An arginine on an exposed edge of the target was the most distinctive residue of this site, touched by both the heavy chain (HC) and the light chain (LC) of the starting antibody Fv. The target was a zinc ribbon domain-containing protein from Chloroflexota.

Target sequence: MMHIRCQRCGWSFTLSQEAVAAALEEVEAQKARHYSLECPHCRKVIKVPVQELRRHRPLSPQPESPPETQDSQE

Starting Fv: VH: EVQLVESGGGLVQPGGSLRLSCAASGYTFTDYNINWVRQAPGKGLEWVGRIFLDDGETQYSGKFKGRFTISADTSKNTAYLQMNSLRAEDTAVYYCARMDFLFDYKDYVWGQGTLVTVSS VL: DIQMTQSPSSLSASVGDRVTITCRSSQSLLNSEDDNELEWYQQKPGKAPKLLIYKASSLESGVPSRFSGSGSGTDFTLTISSLQPEDFATYYCFQDLSLPYTFGQGTKVEIK

Folding the sequences together gives this model.
């Protein structure tokens, strides 16, 4: 999770791991330097640098046991 | 390496003006705020104000409002503190700093400070 | 304005001593996520302040574990569990909950 504090009004909120992952996909696809979001309290645009999102990137999946053989049913 | 370097301090007479500079390097200047903090000799730390480099908004301690102005030149990666109508009590070391907590990770950088002496 | 009052203003201690410094704010420092917007800085003569603790109890990276912060709301404590020669300095609490941001008056820790 990523904690954010609006520097305009002082309101604090969090981005979930899923929201961080989605934000990273969006900014990397656009080659943007920032992800923009609005403070939920005062509506000031907060620009989160890509480097800060990467610092909070969800961990990669672990290697798992071989999958069940059921591809033909779907 | 991320660095902040203050300059422009010196001796000035009461009622005079002085502009301090804060040169930033090693990071994207517009991604972070710049704060000014001062410390009178033998005294404690005092927050002066800050500038949001993304939109140019400024905030000040009410003690300094009207006499001090914070600005920046993004083409030079430099923030400024313009001090007018200086008084003896404005004698201090002035620091510029990244000291805002915007994310889970607290990142901060302080300059070395520059001394302003207001004396006849 | 939020007033920040430190106690004591100064103290003398020996290497190895446990040192406790308190900070009281005139208003609660809890933010909307119930975190305290309270920091502790260390400053040595001729140097810029160094961040030790943020959000009242979180230790900054690279700061020795003998430093700890505690408290909530209006009453906060910085503790040095076993004072080292490099810890003789002035310590400041700082709030960044509400403008204007304010420091405590400082606590000077000196060699006994």
């Amino acid at each position: 999770m990523m904690h954010i504090r609006c520097q305009r009004c002082g309101w604090s909120f969090t981005l979930s791991q899923e929201a961080v992952a989605a934000a990273l996909e969006e900014v990397e696809a656009q080659k943007a330097r920032h992800y923009s979001l609005e403070c939920p309290h005062c509506r000031k645009v907060i620009k989160v640098p890509v480097q800060e999102l990467r610092r909070h990137r969800p961990l990669s999946p672990q290697p798992e046991s071989p999958p069940e053989t059921q591809d033909s049913q779907e | 390496e991320v660095q902040l370097v203050e300059s422009g301090g010196g001796l000035v007479q009461p009622g005079g003006s002085l502009r301090l500079s804060c040169a930033a390097s090693g990071y994207t200047f517009t991604d972070y705020n710049i704060n000014w903090v001062r410390q009178a000799p033998g005294k404690g730390l005092e927050w002066v104000g800050r500038i949001f480099l993304d939109d140019g908004e400024t905030q000040y301690s009410g003690k300094f409002k009207g006499r001090f102005t914070i600005s920046a030149d993004t083409s030079k990666n430099t923030a400024y503190l313009q001090m007018n109508s200086l008084r003896a009590e404005d004698t201090a070391v002035y620091y510029c700093a990244r000291m805002d907590f915007l994310f889970d990770y607290k990142d901060y950088v302080w300059g070395q400070g520059t001394l302003v002496t207001v004396s006849s | 304005d939020i007033q920040m009052t430190q106690s004591p203003s100064s103290l003398s201690a020996s290497v190895g001593d446990r040192v406790t410094i308190t900070c009281r704010s005139s208003q609660s420092l809890l933010n909307s996520e119930d975190d305290n917007e309270l920091e502790w800085y260390q400053q040595k003569p001729g140097k810029a302040p160094k961040l030790l603790i943020y959000k009242a109890s979180s230790l900054e990276s690279g700061v020795p574990s003998r430093f700890s912060g505690s408290g909530s709301g209006t009453d906060f404590t910085l503790t040095i569990s076993s004072l080292q020669p490099e810890d003789f300095a002035t310590y400041y609490c700082f709030q960044d909950l509400s403008l204007p941001y304010t420091f405590g008056q400082g606590t000077k820790v000196e060699i006994k």

All structures and outcomes here were computed, and none was tested experimentally. Numbering is sequential along each chain, and binder residues carry an HC or LC label. The arginine, target R5, initially met HC L102 and LC E37, D96 and L97. Each mutant was built on the best design so far and compared with it.

The first mutant, HC F52E, replaced a CDR2 ring that rested against target Q7. With this substitution, binding was predicted to strengthen greatly. The glutamate formed salt bridges with target R8 and K44, and HC N33 gained a hydrogen bond to target Q7, although HC E57 lost its bridge to R8. An acid probably suited this basic patch better than a neutral ring, and it was carried forward.

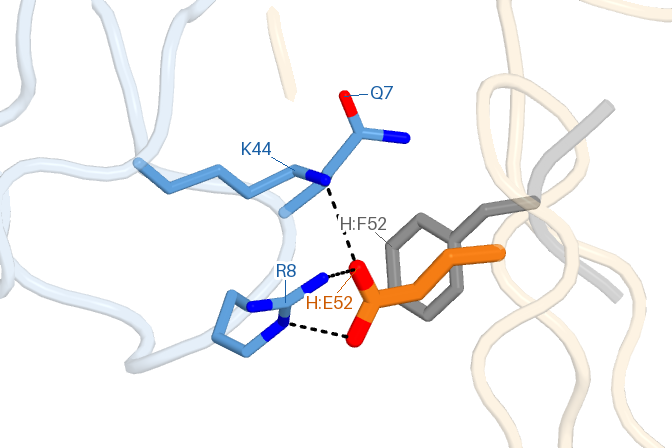
HC F52E near target Q7, R8 and K44, with the old side chain gray, the new one orange and target residues blue. These views use one predicted model apiece and draw its polar contacts as dashes; the text goes by what most predictions agree on, which may be fewer bonds.

HC F103L shrank a CDR3 side chain that lay against target M2, V48, P49 and E52. The mutant plausibly bound about as well, according to the prediction, and was not kept. Leucine reached only M2 and E52, apparently enough in this background.

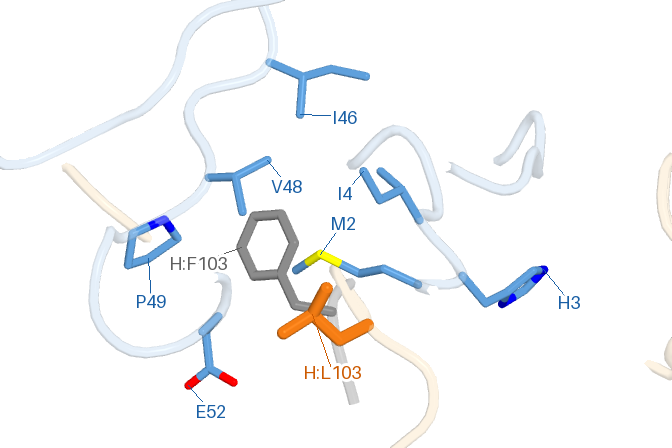
HC F103L near target M2, V48, P49 and E52.

LC E33Y replaced a CDR1 glutamate that touched target S12 and F13 and hydrogen-bonded to T14. The result was an inferior predicted binder. Tyrosine spread across target H3, S12, F13 and T14 without hydrogen bonding, so broader contact seemingly failed to repay the lost polar links.

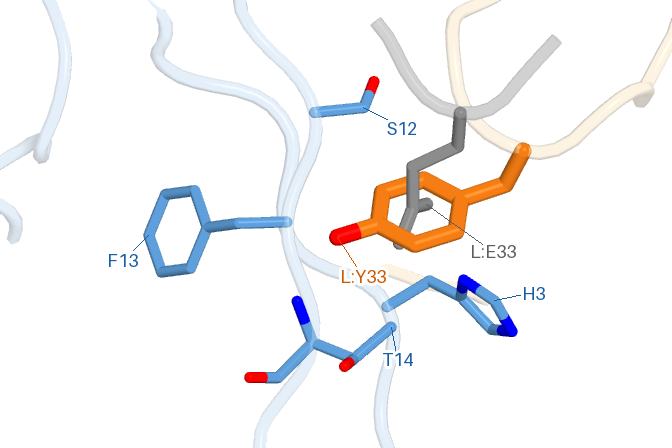
LC E33Y near target H3, S12, F13 and T14.

LC S32V altered a serine that leaned on target W11 and hydrogen-bonded to the S12 backbone. It was computed to lower affinity. Valine still touched W11 but lost the bond, and either its apolar character or its branched shape may have been responsible.

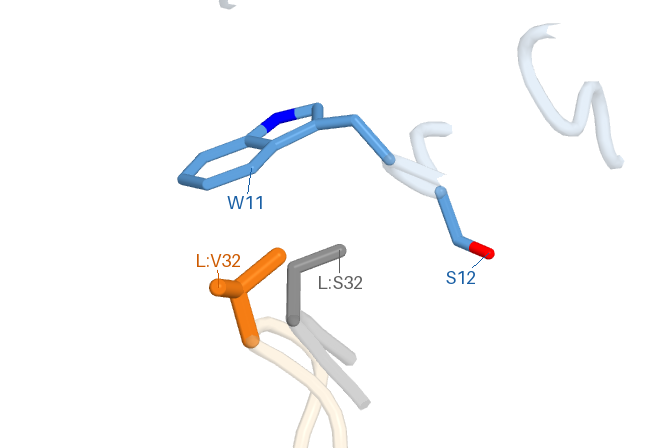
LC S32V near target W11 and S12.

HC D54N neutralized an aspartate paired with target K44. What followed was a predicted impairment of binding. Asparagine only grazed target Q7, and HC E52 also lost its salt bridge to target R8, suggesting that the CDR2 acids worked together.

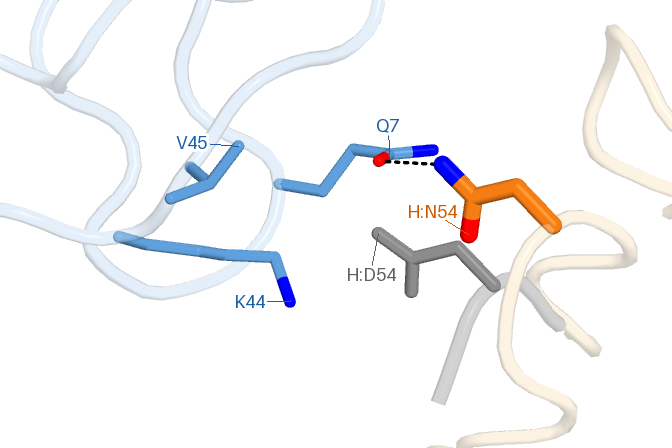
HC D54N near target Q7, K44 and V45.

HC E52Y put a ring in place of the glutamate bridging target R8 and K44. Modelled binding weakened sharply. Tyrosine hydrogen-bonded to target Q7 and touched K44, but the salt bridges disappeared, as did the one from HC D54. Even a polar ring was evidently a poor stand-in for negative charge.

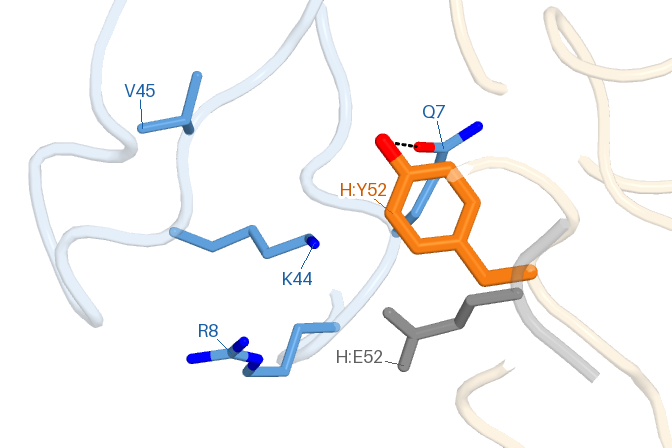
HC E52Y near target Q7, R8, K44 and V45.

LC S32T added a methyl group to the serine contacting target W11 and the S12 backbone. The prediction was that this mutant bound worse. Threonine retained both contacts, while LC E33 lost a hydrogen bond to the target T14 backbone. Valine and threonine both branch at the beta carbon, a shape this loop may have accommodated poorly.

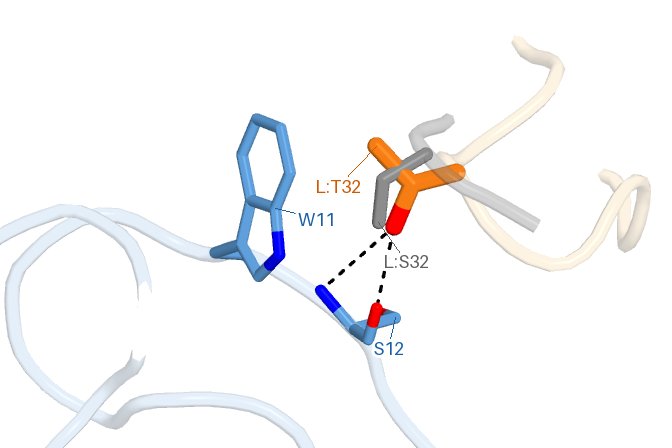
LC S32T near target W11 and S12.

HC R50L removed an arginine that hydrogen-bonded to the backbone of target Q7 and R8. It gave a far inferior binder in the model. Leucine merely brushed Q7, and HC E52 and E57 lay less closely against R8. The arginine's long reach and hydrogen-bond donors probably held this target loop beside the acids.

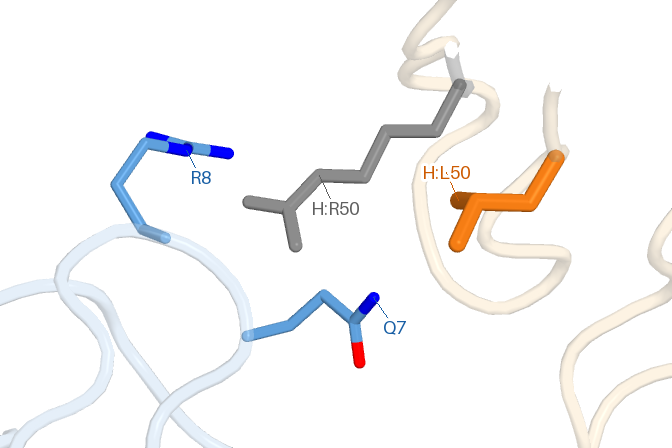
HC R50L near target Q7 and R8.

HC Y105V changed a CDR3 tyrosine that had no persistent target contact at this stage. It was predicted to preserve affinity and was not adopted. Valine made no lasting contact either, so there was presumably little to gain or lose.

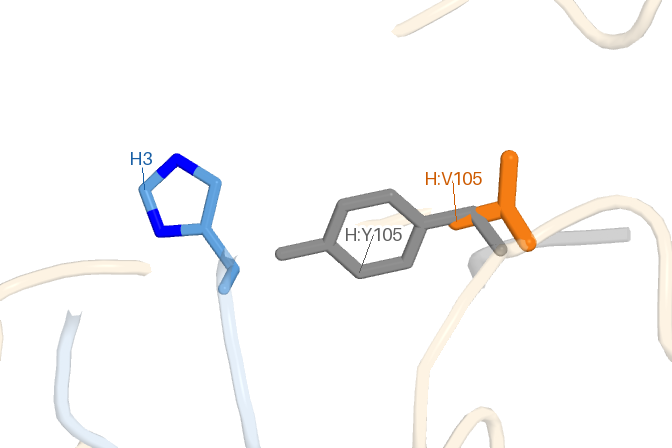
HC Y105V near target H3.

LC Y101F removed the hydroxyl from a CDR3 tyrosine that only skimmed target R5. The computed consequence was a large impairment. Phenylalanine had no stable target contact, but so small a change in contacts did not explain the result. The hydroxyl may have supported the polar surroundings of R5.

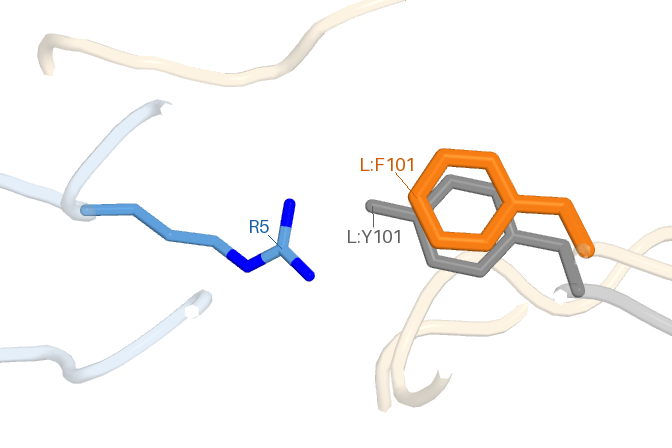
LC Y101F near target R5.

LC E37G deleted a side chain that by then only lightly touched target R5 and S12. Binding was expected to weaken greatly. Glycine stayed marginally near R5, while hydrogen bonds from LC E33 to target T14 and from HC Y32 to target E52 vanished. Losing a charge near R5, or loosening CDR1 with glycine, could have been the cause.

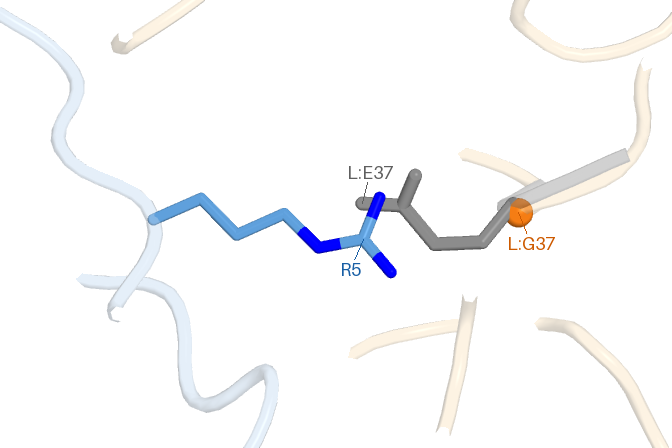
LC E37G near target R5, with the old binder laid onto the new pose.

HC L102Y enlarged a residue that touched target Q7 and shared a backbone hydrogen bond with R5. Predicted binding was about the same, and leucine stayed. Tyrosine kept both interactions, as might be expected where the main chain does much of the work.

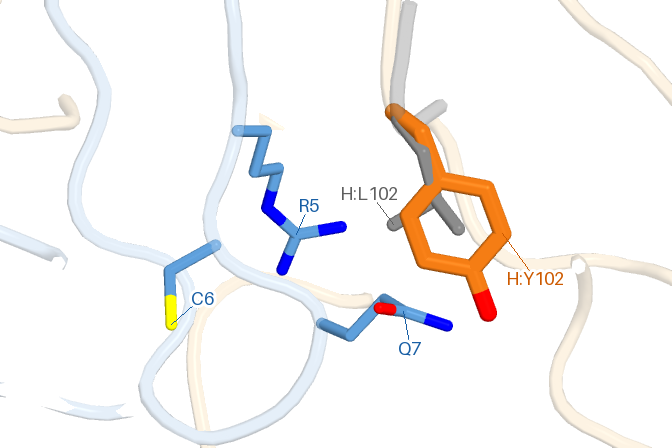
HC L102Y near target R5, C6 and Q7.

LC N31Y replaced an asparagine hydrogen-bonded to target S12. The model yielded a much inferior binder. Tyrosine lay against S12 without that bond, and LC E33 lost its hydrogen bonds to target T14. The rigid ring may have displaced the loop.

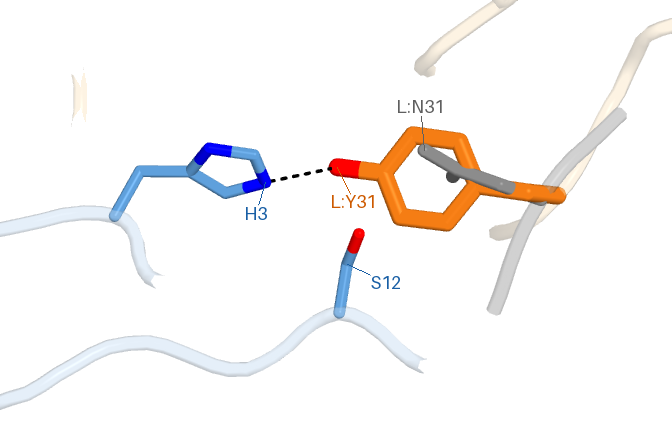
LC N31Y near target H3 and S12.

LC S32N returned to the serine that touched target W11 and bonded to the S12 backbone. It was computed to enhance affinity and was carried forward. Asparagine kept both contacts, while LC N31 and E33 lost hydrogen bonds, so the contacts did not explain the gain. A polar side chain without beta branching may simply have fitted the loop well.

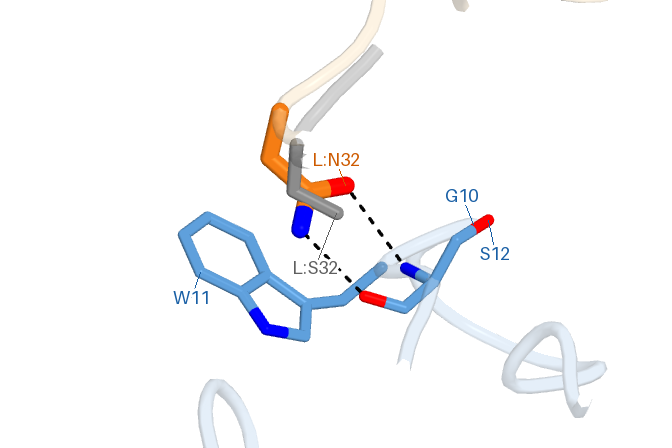
LC S32N near target G10, W11 and S12.

LC N31Q lengthened an asparagine that now scarcely reached target S12. Enhanced binding was predicted, and this substitution was also kept. Glutamine lay against target W11 and S12 and took over the S12 backbone hydrogen bond from LC N32. Elsewhere, the backbones of HC D100 and F101 bonded to target R5 and H3, respectively, and HC Y105 met H3. The longer, flexible amide probably supplied reach without a ring's bulk.

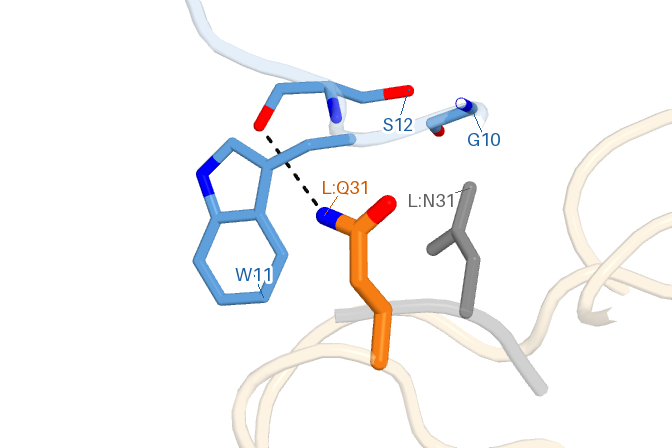
LC N31Q near target G10, W11 and S12.

HC F103L was tried again in this newer background, where phenylalanine still covered target M2, V48, P49 and E52. This time predicted binding weakened. Leucine again lost V48 and P49, but now HC D31 also left target P49 and HC Y32 lost its bond to target E52. The same substitution can evidently matter more once the rest of the interface has shifted.

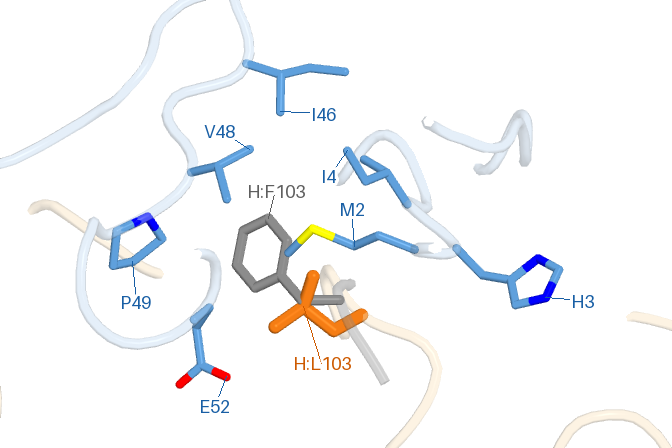
HC F103L in the newer background, near target M2, V48, P49 and E52.

HC Y105S truncated the tyrosine that now rested on target H3. The mutant plausibly bound worse, by the model's account. Serine made no lasting contact, and the backbone hydrogen bonds from HC D100 and F101 were lost. The ring may have become useful once it engaged H3, although the earlier valine test differed in both residue and background.

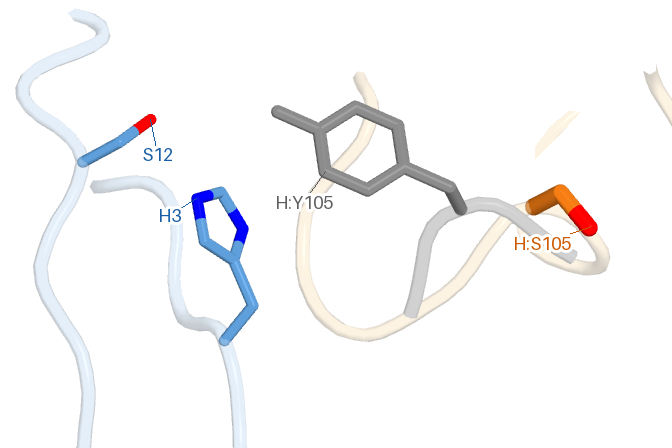
HC Y105S near target H3 and S12.

The best design overall combined HC F52E with LC N31Q/S32N. It was predicted to bind far better than the starting Fv, and its interface was modelled with confidence.

Final Fv: VH: EVQLVESGGGLVQPGGSLRLSCAASGYTFTDYNINWVRQAPGKGLEWVGRIELDDGETQYSGKFKGRFTISADTSKNTAYLQMNSLRAEDTAVYYCARMDFLFDYKDYVWGQGTLVTVSS VL: DIQMTQSPSSLSASVGDRVTITCRSSQSLLQNEDDNELEWYQQKPGKAPKLLIYKASSLESGVPSRFSGSGSGTDFTLTISSLQPEDFATYYCFQDLSLPYTFGQGTKVEIK

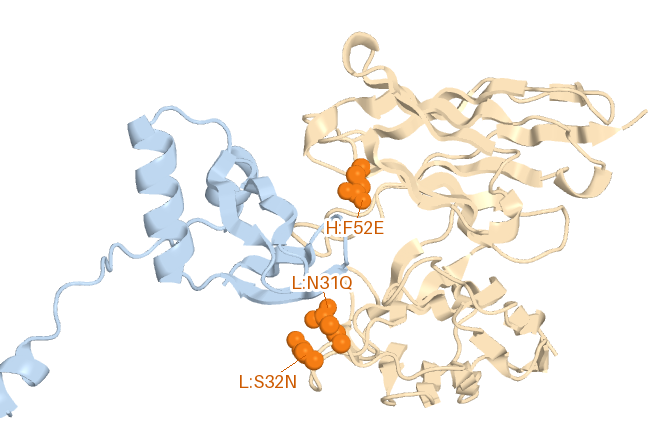
The final complex, with the target pale blue, the binder pale orange and side chains that differ from the start as orange spheres.

The predictions favored, above all, negative charge facing target R8 and K44. HC E52 and D54 supplied it alongside D55, while HC R50 held the backbone of target Q7 and R8. Around target R5, they favored LC E37 and the hydroxyl of LC Y101, which in the final model formed a salt bridge and a hydrogen bond with it, beside LC D96.

Near target W11 and S12, the preference was for amides: glutamine at LC 31 and asparagine at LC 32. HC CDR3 contributed backbone hydrogen bonds to target H3 and R5, with leucine or tyrosine acceptable at HC 102. In the final background, rings were favored at HC 103, over target M2, V48 and P49, and at HC 105, against target H3.

The changes to avoid, according to the predictions, were neutralizing HC 52 or 54, stripping the polar groups from HC 50, LC 37 or LC 101, placing tyrosine at LC 31 or 33, and introducing beta branching at LC 32.